The target was a C-type lectin domain-containing protein from Cypriniformes, possibly a single domain of it. All structures and binding outcomes here are computational predictions, and none came from an assay.

Target sequence: KLCCDWSHHHTHLSLFFLLVRQKETWEGALEYCRSHYNDLASLSTADKMNSALLEITQAEYVWTGLRFLAGDWFWVSGDDLDYTAWYQNEQPQCPDRDLRCGALDMQTKLWTHRNCEEKLSFVCQ

Starting design: MSEEEKAREFLRALKRAFLEGEDLLALAPPIEKRLKKMEEDEEISEETKEEARELRELIEIEREANQ

In silico complex, binder last:
Amino acid sequence: KLCCDWSHHHTHLSLFFLLVRQKETWEGALEYCRSHYNDLASLSTADKMNSALLEITQAEYVWTGLRFLAGDWFWVSGDDLDYTAWYQNEQPQCPDRDLRCGALDMQTKLWTHRNCEEKLSFVCQ
Amino acid sequence: MSEEEKAREFLRALKRAFLEGEDLLALAPPIEKRLKKMEEDEEISEETKEEARELRELIEIEREANQ
Repeated sequence: KLCCDWSHHHTHLSLFFLLVRQKETWEGALEYCRSHYNDLASLSTADKMNSALLEITQAEYVWTGLRFLAGDWFWVSGDDLDYTAWYQNEQPQCPDRDLRCGALDMQTKLWTHRNCEEKLSFVCQ
Repeated sequence: MSEEEKAREFLRALKRAFLEGEDLLALAPPIEKRLKKMEEDEEISEETKEEARELRELIEIEREANQ
């Protein structure tokens, strides 16, 4: 059966990102995304990273769905954390208690961990 | 570190986070996924699997209570 159908051509359109310039703490950003969209963005593949980078303009850092808890980093969405893009290729192993939220650094285009109480623009998915 | 030791360390850290009032519900999806994998892992003892299941069920109860 030939599947030249719509379904295979449209599966890749399900992933889009929205920059919210309103500056919020990480938890404020999470609540905003979960209330108005689906979730704080999971940049869990190179394709998702590239798509998100195209949407982000005029921001130095933006919150993502990356969070450290119970000894590990997670995407709040449940996406696997196989793909990584940490600054200097160094995943923080024991981040200080207040530095357990992940952001995209727009100067380097890589992930960094920051104080969860900082108010930053953020990306929803 | 063995899979059993990793599992016990994760559960200990998760219980500590829960008792300290951290918002586990924000990360319920990945936490439940990790706990489910533990429940299905042949290298993990039945006692540790039981703890994982109990904690996953507690998180589900908390989720429903906050809806």

This 67-residue helical minibinder sat against the target's strands and neighboring loops. From binder helix 1, Phe10 and Ala13 rested on target Ala70, with Phe10 also reaching Phe74. Loop residue Glu22 and helix 2 residues Leu24, Leu27 and Ile31 met target Leu69. Along helix 2, Leu27 and Pro30 covered target Phe74 and Val76, while Lys33 and Arg34 formed salt bridges to target Asp80 and Asp72, respectively.

Each mutant was built on and compared with the template, the best design so far. Swapped residues always belong to the binder, and the residues they touch to the target.

## Mutant 1

Proline 29 went to valine, proline 30 to aspartate and lysine 37 to aspartate. Pro29 had grazed target Val76, Ser77 and Gly78, Pro30 had rested on Phe74, Val76 and Gly78, and Lys37 had brushed Asp80. Predicted affinity fell sharply, and no reliable binding arrangement emerged. A carboxylate on nonpolar surface, or another beside target Asp80, could have been responsible.

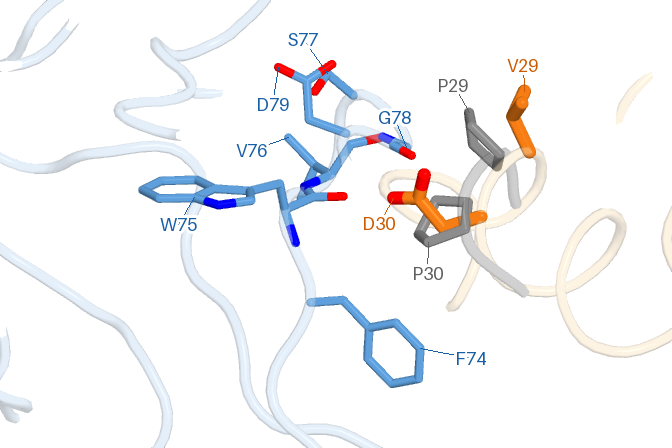
Proline 30 to aspartate and proline 29 to valine near target Phe74 to Asp79, with old side chains gray, new ones orange and target residues blue. Dashes in these pictures mark polar contacts in a single prediction; only those that persist from model to model count as bonds in the text.

## Mutant 2

Proline 29 to valine was tested alone, at the edge of target Val76 to Gly78. The modelled interface improved, and this mutant became the template. Val29 made the same light contacts, so the gain may have come from restoring a backbone hydrogen bond within helix 2.

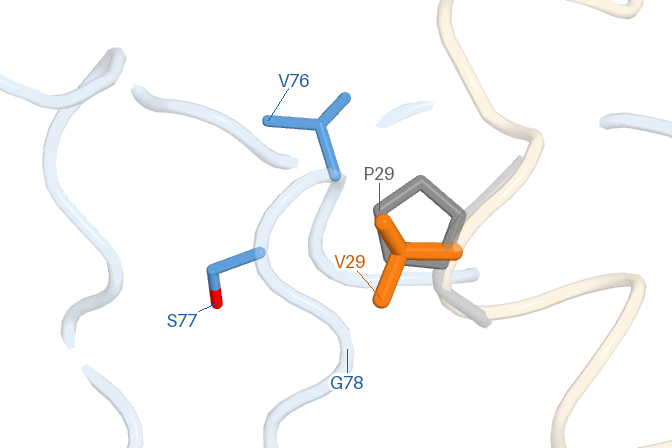
Proline 29 to valine beside target Val76, Ser77 and Gly78.

## Mutant 3

The swaps were phenylalanine 10 to valine, proline 30 to asparagine and arginine 34 to phenylalanine. Each old residue had touched target Phe74, and Arg34 had also paired with Asp72. The combination was computed to be highly unfavorable, with no dependable placement. It probably stripped away nonpolar cover along with the salt bridge.

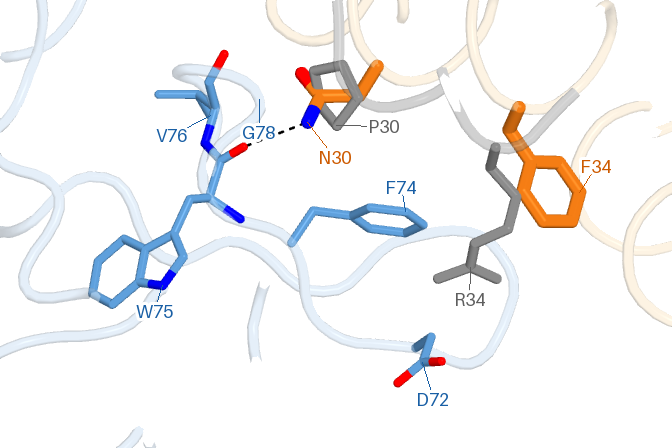
Proline 30 to asparagine and arginine 34 to phenylalanine near target Asp72, Phe74 and Val76.

## Mutant 4

Alanine 13 became methionine, glutamate 22 proline and arginine 34 threonine. Ala13 had touched target Ala70, Glu22 had met Leu69 and Arg100, and Arg34 had engaged Asp72 and Phe74. These swaps were expected to reduce affinity. Met13 reached Ala70 and Gly71, but Pro22 had no lasting partner and Thr34 only skimmed Phe74. The lost salt bridges may have outweighed a new one between binder Asp23 and target Arg67.

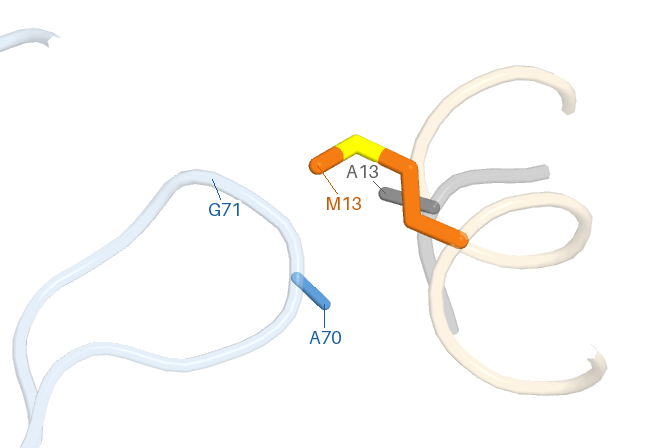
Alanine 13 to methionine by target Ala70 and Gly71.

## Mutant 5

This mutant combined valine 29 to glutamine, proline 30 to leucine and lysine 33 to tyrosine. Val29 and Pro30 had lain by target Val76, while Lys33 had bonded to the Gly78 backbone and Asp80. Binding was predicted to diminish greatly, and the binder could not be reliably placed. Extra bulk at 30 or lost charge at 33 were plausible causes.

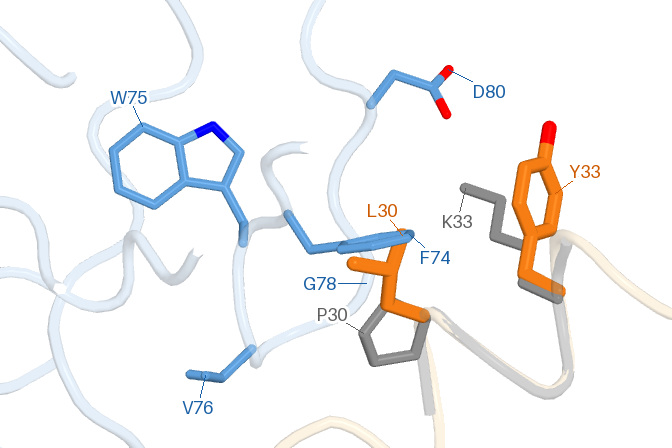
Proline 30 to leucine and lysine 33 to tyrosine near target Phe74, Gly78 and Asp80.

## Mutant 6

Valine 29 went to arginine, proline 30 to methionine and arginine 34 to tyrosine, along the face meeting target Asp72, Phe74 and Val76 to Gly78. The modelled interface deteriorated severely. Arg29 paired with target Asp39 but approached the like-charged target Arg34. Met30 and Tyr34 still lay on Phe74, yet the bridges to Asp72 and Asp80 disappeared, which likely contributed.

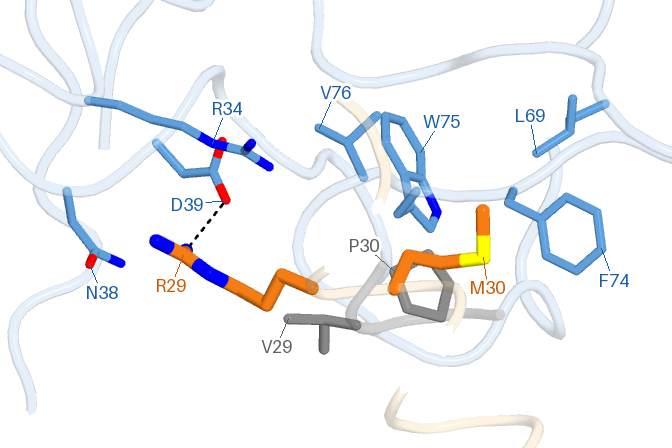
Proline 30 to methionine and valine 29 to arginine near target Arg34, Asp39 and Phe74.

## Mutant 7

Alanine 26 became glutamine, valine 29 leucine and lysine 33 glutamine. Ala26 had made a backbone hydrogen bond with target Arg34, Val29 had skirted Ser77, and Lys33 had held Gly78 and Asp80. Predicted affinity dropped steeply. Gln26 added hydrogen bonds to target Glu27 and Arg67, but Leu29 lost touch and Gln33 merely brushed Gly78. The new bonds apparently could not offset the lysine's lost interactions.

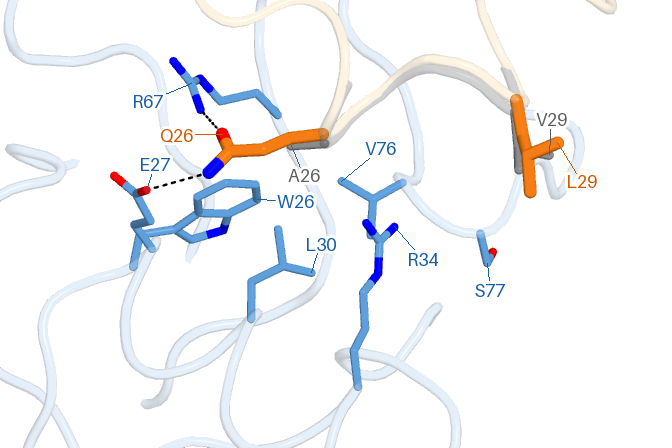
Alanine 26 to glutamine and valine 29 to leucine near target Glu27, Arg34 and Arg67.

## Mutant 8

Alanine 17 to phenylalanine altered a helix 1 residue resting on target Leu69. The swap was computed to be strongly unfavorable. Phe17 still met Leu69, but binder Leu14 left target Ala70 and binder Glu22 left Leu69, suggesting that the ring wedged the surfaces apart.

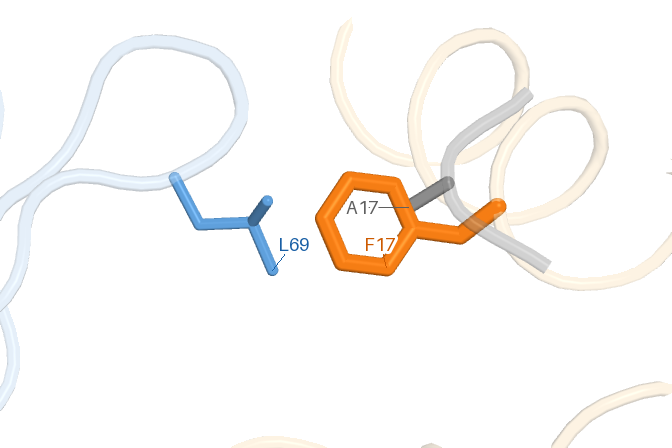
Alanine 17 to phenylalanine against target Leu69.

## Mutant 9

Leucine 27 to methionine changed the residue nestled among target Arg67, Leu69, Phe74 and Val76. Predicted affinity was essentially unchanged, and the template stayed. Met27 kept the same partners, as might be expected of a similarly sized nonpolar chain.

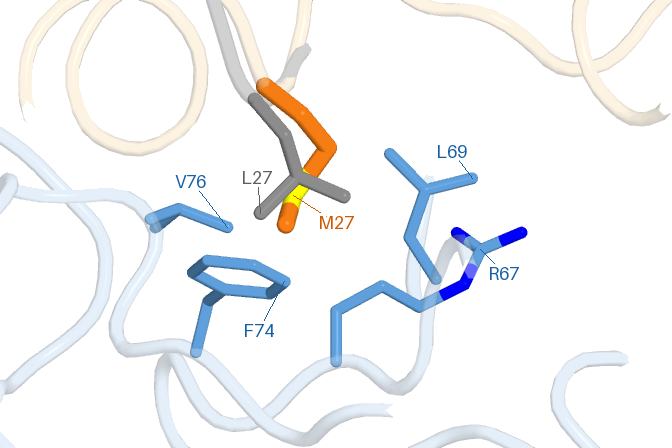
Leucine 27 to methionine among target Arg67, Leu69, Phe74 and Val76.

## Mutant 10

Glutamate 3 became serine, leucine 24 proline and valine 29 arginine. Glu3 had no regular partner, Leu24 had touched target Leu69, and Val29 had grazed Val76 to Gly78. The modelled interface was about as good as before, so the template was kept. Neither Ser3 nor Pro24 engaged the target. Arg29 met Ser77 and bridged to Asp39 but sat near target Arg34, while binder Glu22 paired with target Arg67. Gains and losses may have cancelled.

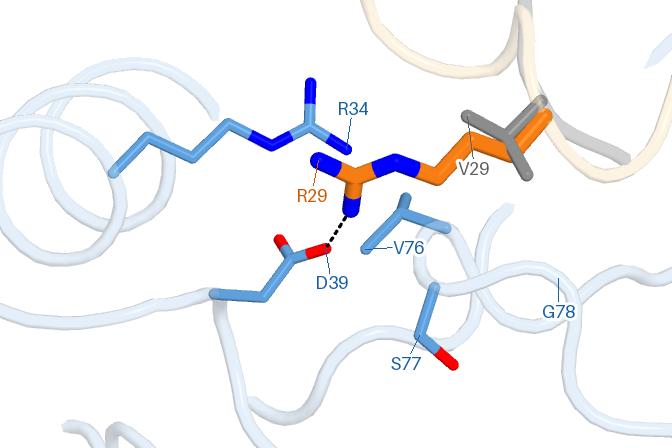
Valine 29 to arginine near target Arg34, Asp39 and Ser77.

## Mutant 11

Valine 29 to histidine revisited the position bordering target Val76 to Gly78. This swap was predicted to diminish binding. His29 touched the same residues just as lightly, leaving the decline unexplained.

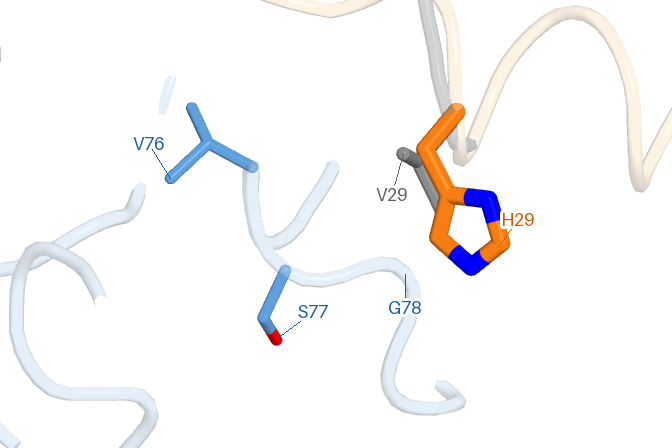
Valine 29 to histidine beside target Val76, Ser77 and Gly78.

## Mutant 12

Alanine 17 went to asparagine, valine 29 to threonine and proline 30 to phenylalanine. Ala17 had met target Leu69, Val29 had brushed Ser77, and Pro30 had covered Phe74 and Val76. The set was expected to reduce affinity greatly, and gave no trustworthy complex. Larger side chains at 17 and 30 may have prevented a close approach.

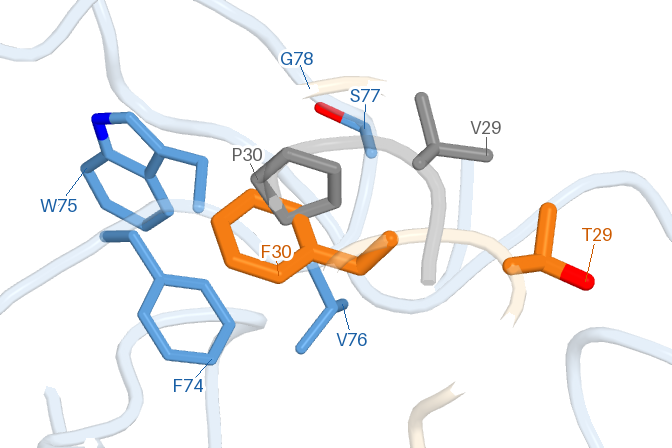
Proline 30 to phenylalanine and valine 29 to threonine by target Phe74 to Gly78.

## Mutant 13

Proline 30 to methionine was tried alone, where the ring had lain on target Phe74, Val76 and Gly78. Predicted affinity plunged, and the binder's position became uncertain. Nonpolar character was evidently insufficient, and proline's compact shape or its effect on the helix probably mattered.

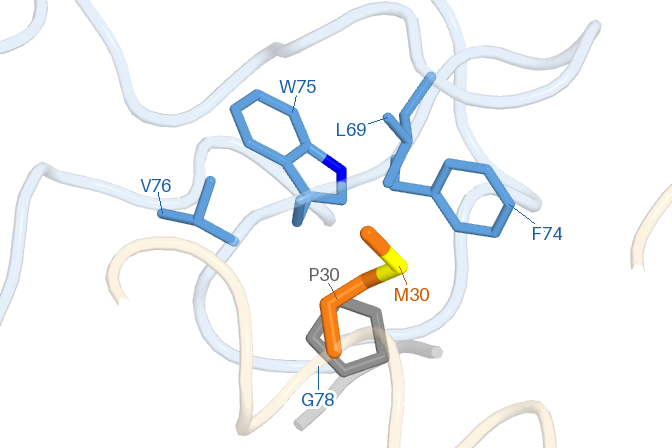
Proline 30 to methionine near target Phe74, Val76 and Gly78.

## Mutant 14

Alanine 26 to lysine changed the residue whose backbone bonded to target Arg34. The modelled interface deteriorated. Lys26 kept that bond and lay against target Glu27 and Leu30 without forming a salt bridge, while binder Glu22 left target Leu69. The longer chain may have nudged the binder out of place.

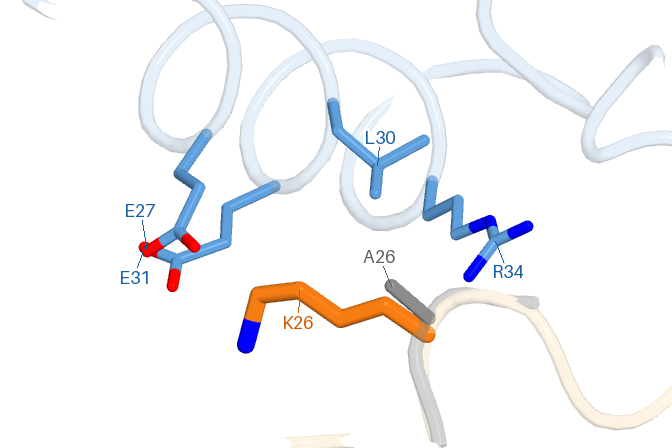
Alanine 26 to lysine near target Glu27, Leu30 and Arg34.

## Mutant 15

Helix 1 received phenylalanine 10 to tyrosine, alanine 17 to isoleucine and glutamate 20 to alanine. Phe10 had touched target Ala70 and Phe74, Ala17 had met Leu69, and Glu20 had paired with Arg97. Together they were computed to be very unfavorable, with no convincing docked arrangement. Crowding or the lost charge pair could explain this.

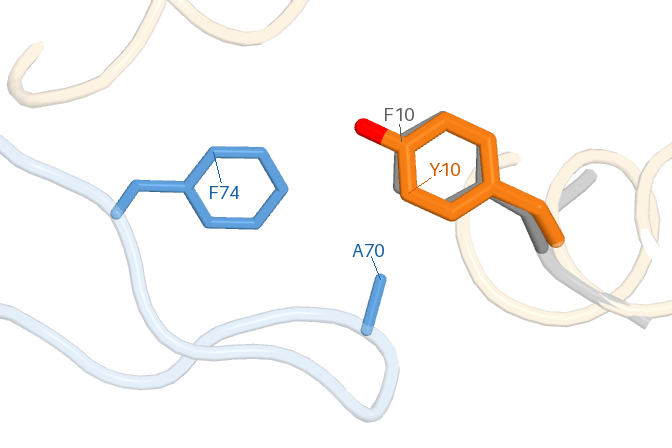
Phenylalanine 10 to tyrosine by target Ala70 and Phe74.

## Mutant 16

Aspartate 23 became asparagine, arginine 34 lysine and glutamate 62 methionine. Asp23 had sat near the like-charged target Glu27, Arg34 had engaged Asp72 and Phe74, and Glu62 in helix 3 had no steady partner. Predicted affinity rose, and this became the template.

Asn23 lightly touched Glu27 and Leu69, Lys34 kept the arginine's contacts, and Met62 stayed clear. Binder Ala26 gained target Trp26, while binder Glu22 and Ile31 eased off target Leu69. Relief of charge repulsion was a plausible reason, though no swap was tested separately.

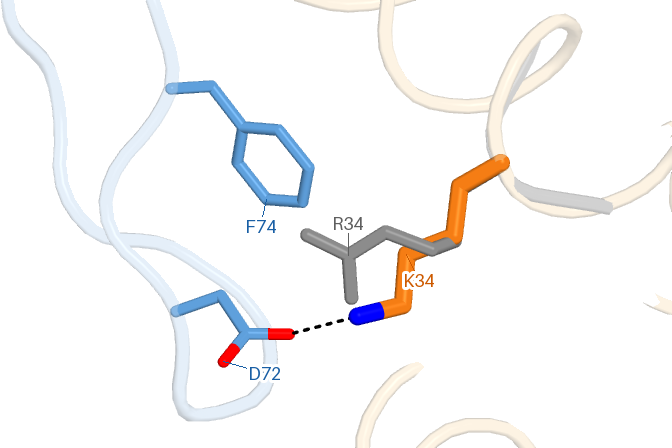
Arginine 34 to lysine beside target Asp72 and Phe74.

## Mutant 17

Phenylalanine 10 went to isoleucine, asparagine 23 to glutamine and lysine 34 to aspartate. Phe10 had covered target Ala70 and Phe74, Asn23 had skimmed Glu27 and Leu69, and Lys34 had paired with Asp72. The swaps were predicted to diminish binding drastically, leaving no credible placement. Asp34 would probably repel Asp72, and losing the aromatic ring may have added to the cost.

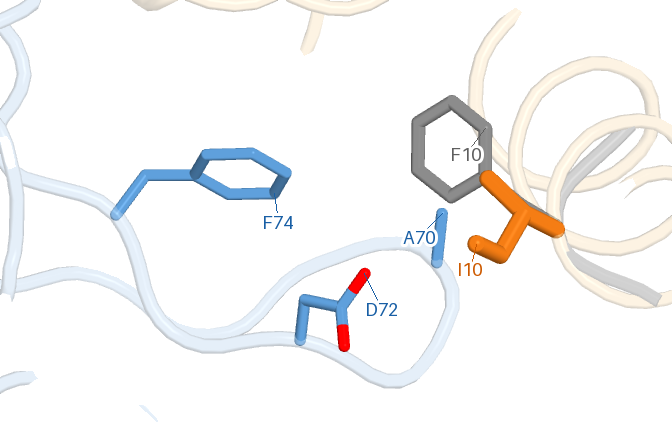
Phenylalanine 10 to isoleucine near target Ala70, Asp72 and Phe74.

## Mutant 18

Proline 30 became isoleucine, isoleucine 31 phenylalanine and lysine 34 glutamate. Pro30 and Lys34 had both lain on target Phe74, Lys34 had bridged to Asp72, and Ile31 had grazed Leu69. The modelled interface deteriorated badly, and the binder sat differently. Ile30 moved to target Trp26, Leu30 and Arg34, Phe31 took over the patch around Leu69 and Phe74, and Glu34 only brushed Gly78. Added bulk and reversed charge likely displaced helix 2.

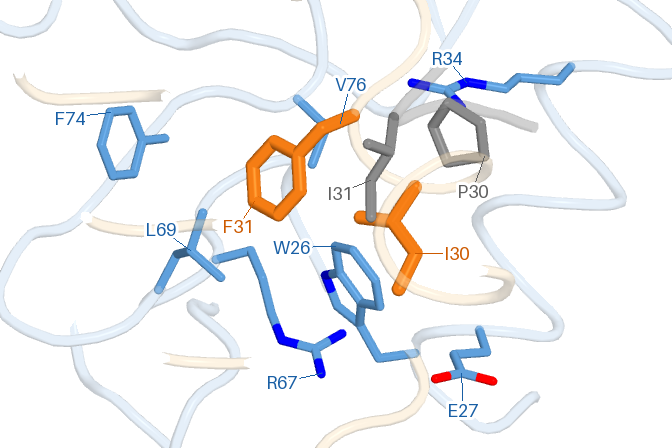
Proline 30 to isoleucine and isoleucine 31 to phenylalanine near target Trp26, Leu69 and Phe74.

## The final design

Mutant 16 was best overall, carrying proline 29 to valine, aspartate 23 to asparagine, arginine 34 to lysine and glutamate 62 to methionine. Its interface was confidently modelled and computed to be far more favorable than the start's.

Final sequence: MSEEEKAREFLRALKRAFLEGENLLALAVPIEKKLKKMEEDEEISEETKEEARELRELIEIMREANQ

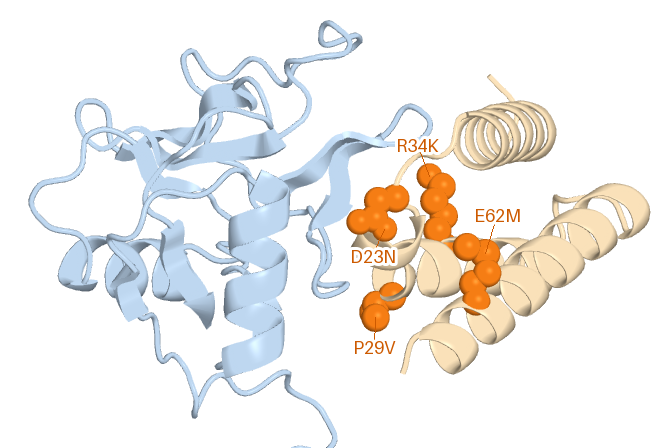
The whole final complex, with the target pale blue, the binder pale orange and side chains that differ from the start as orange spheres.

## What this target wants

The predictions favored close nonpolar cover of target Leu69, Ala70, Phe74 and Val76. Binder Phe10, Ala13, Leu14 and Ala17 supplied it from helix 1, and Pro30 with leucine or methionine at 27 from helix 2. Beside this patch, they favored positive side chains, with Lys33 facing target Asp80 and lysine or arginine at 34 facing Asp72, although these positions were only changed in combination.

At the binder's rim, the models preferred alanine at 26 and valine over proline or histidine at 29, and possibly a neutral residue at 23 near target Glu27. They argued against replacing Pro30, enlarging Ala17 or Ala26, and giving up the positive charges at 33 and 34, even in exchange for new contacts elsewhere.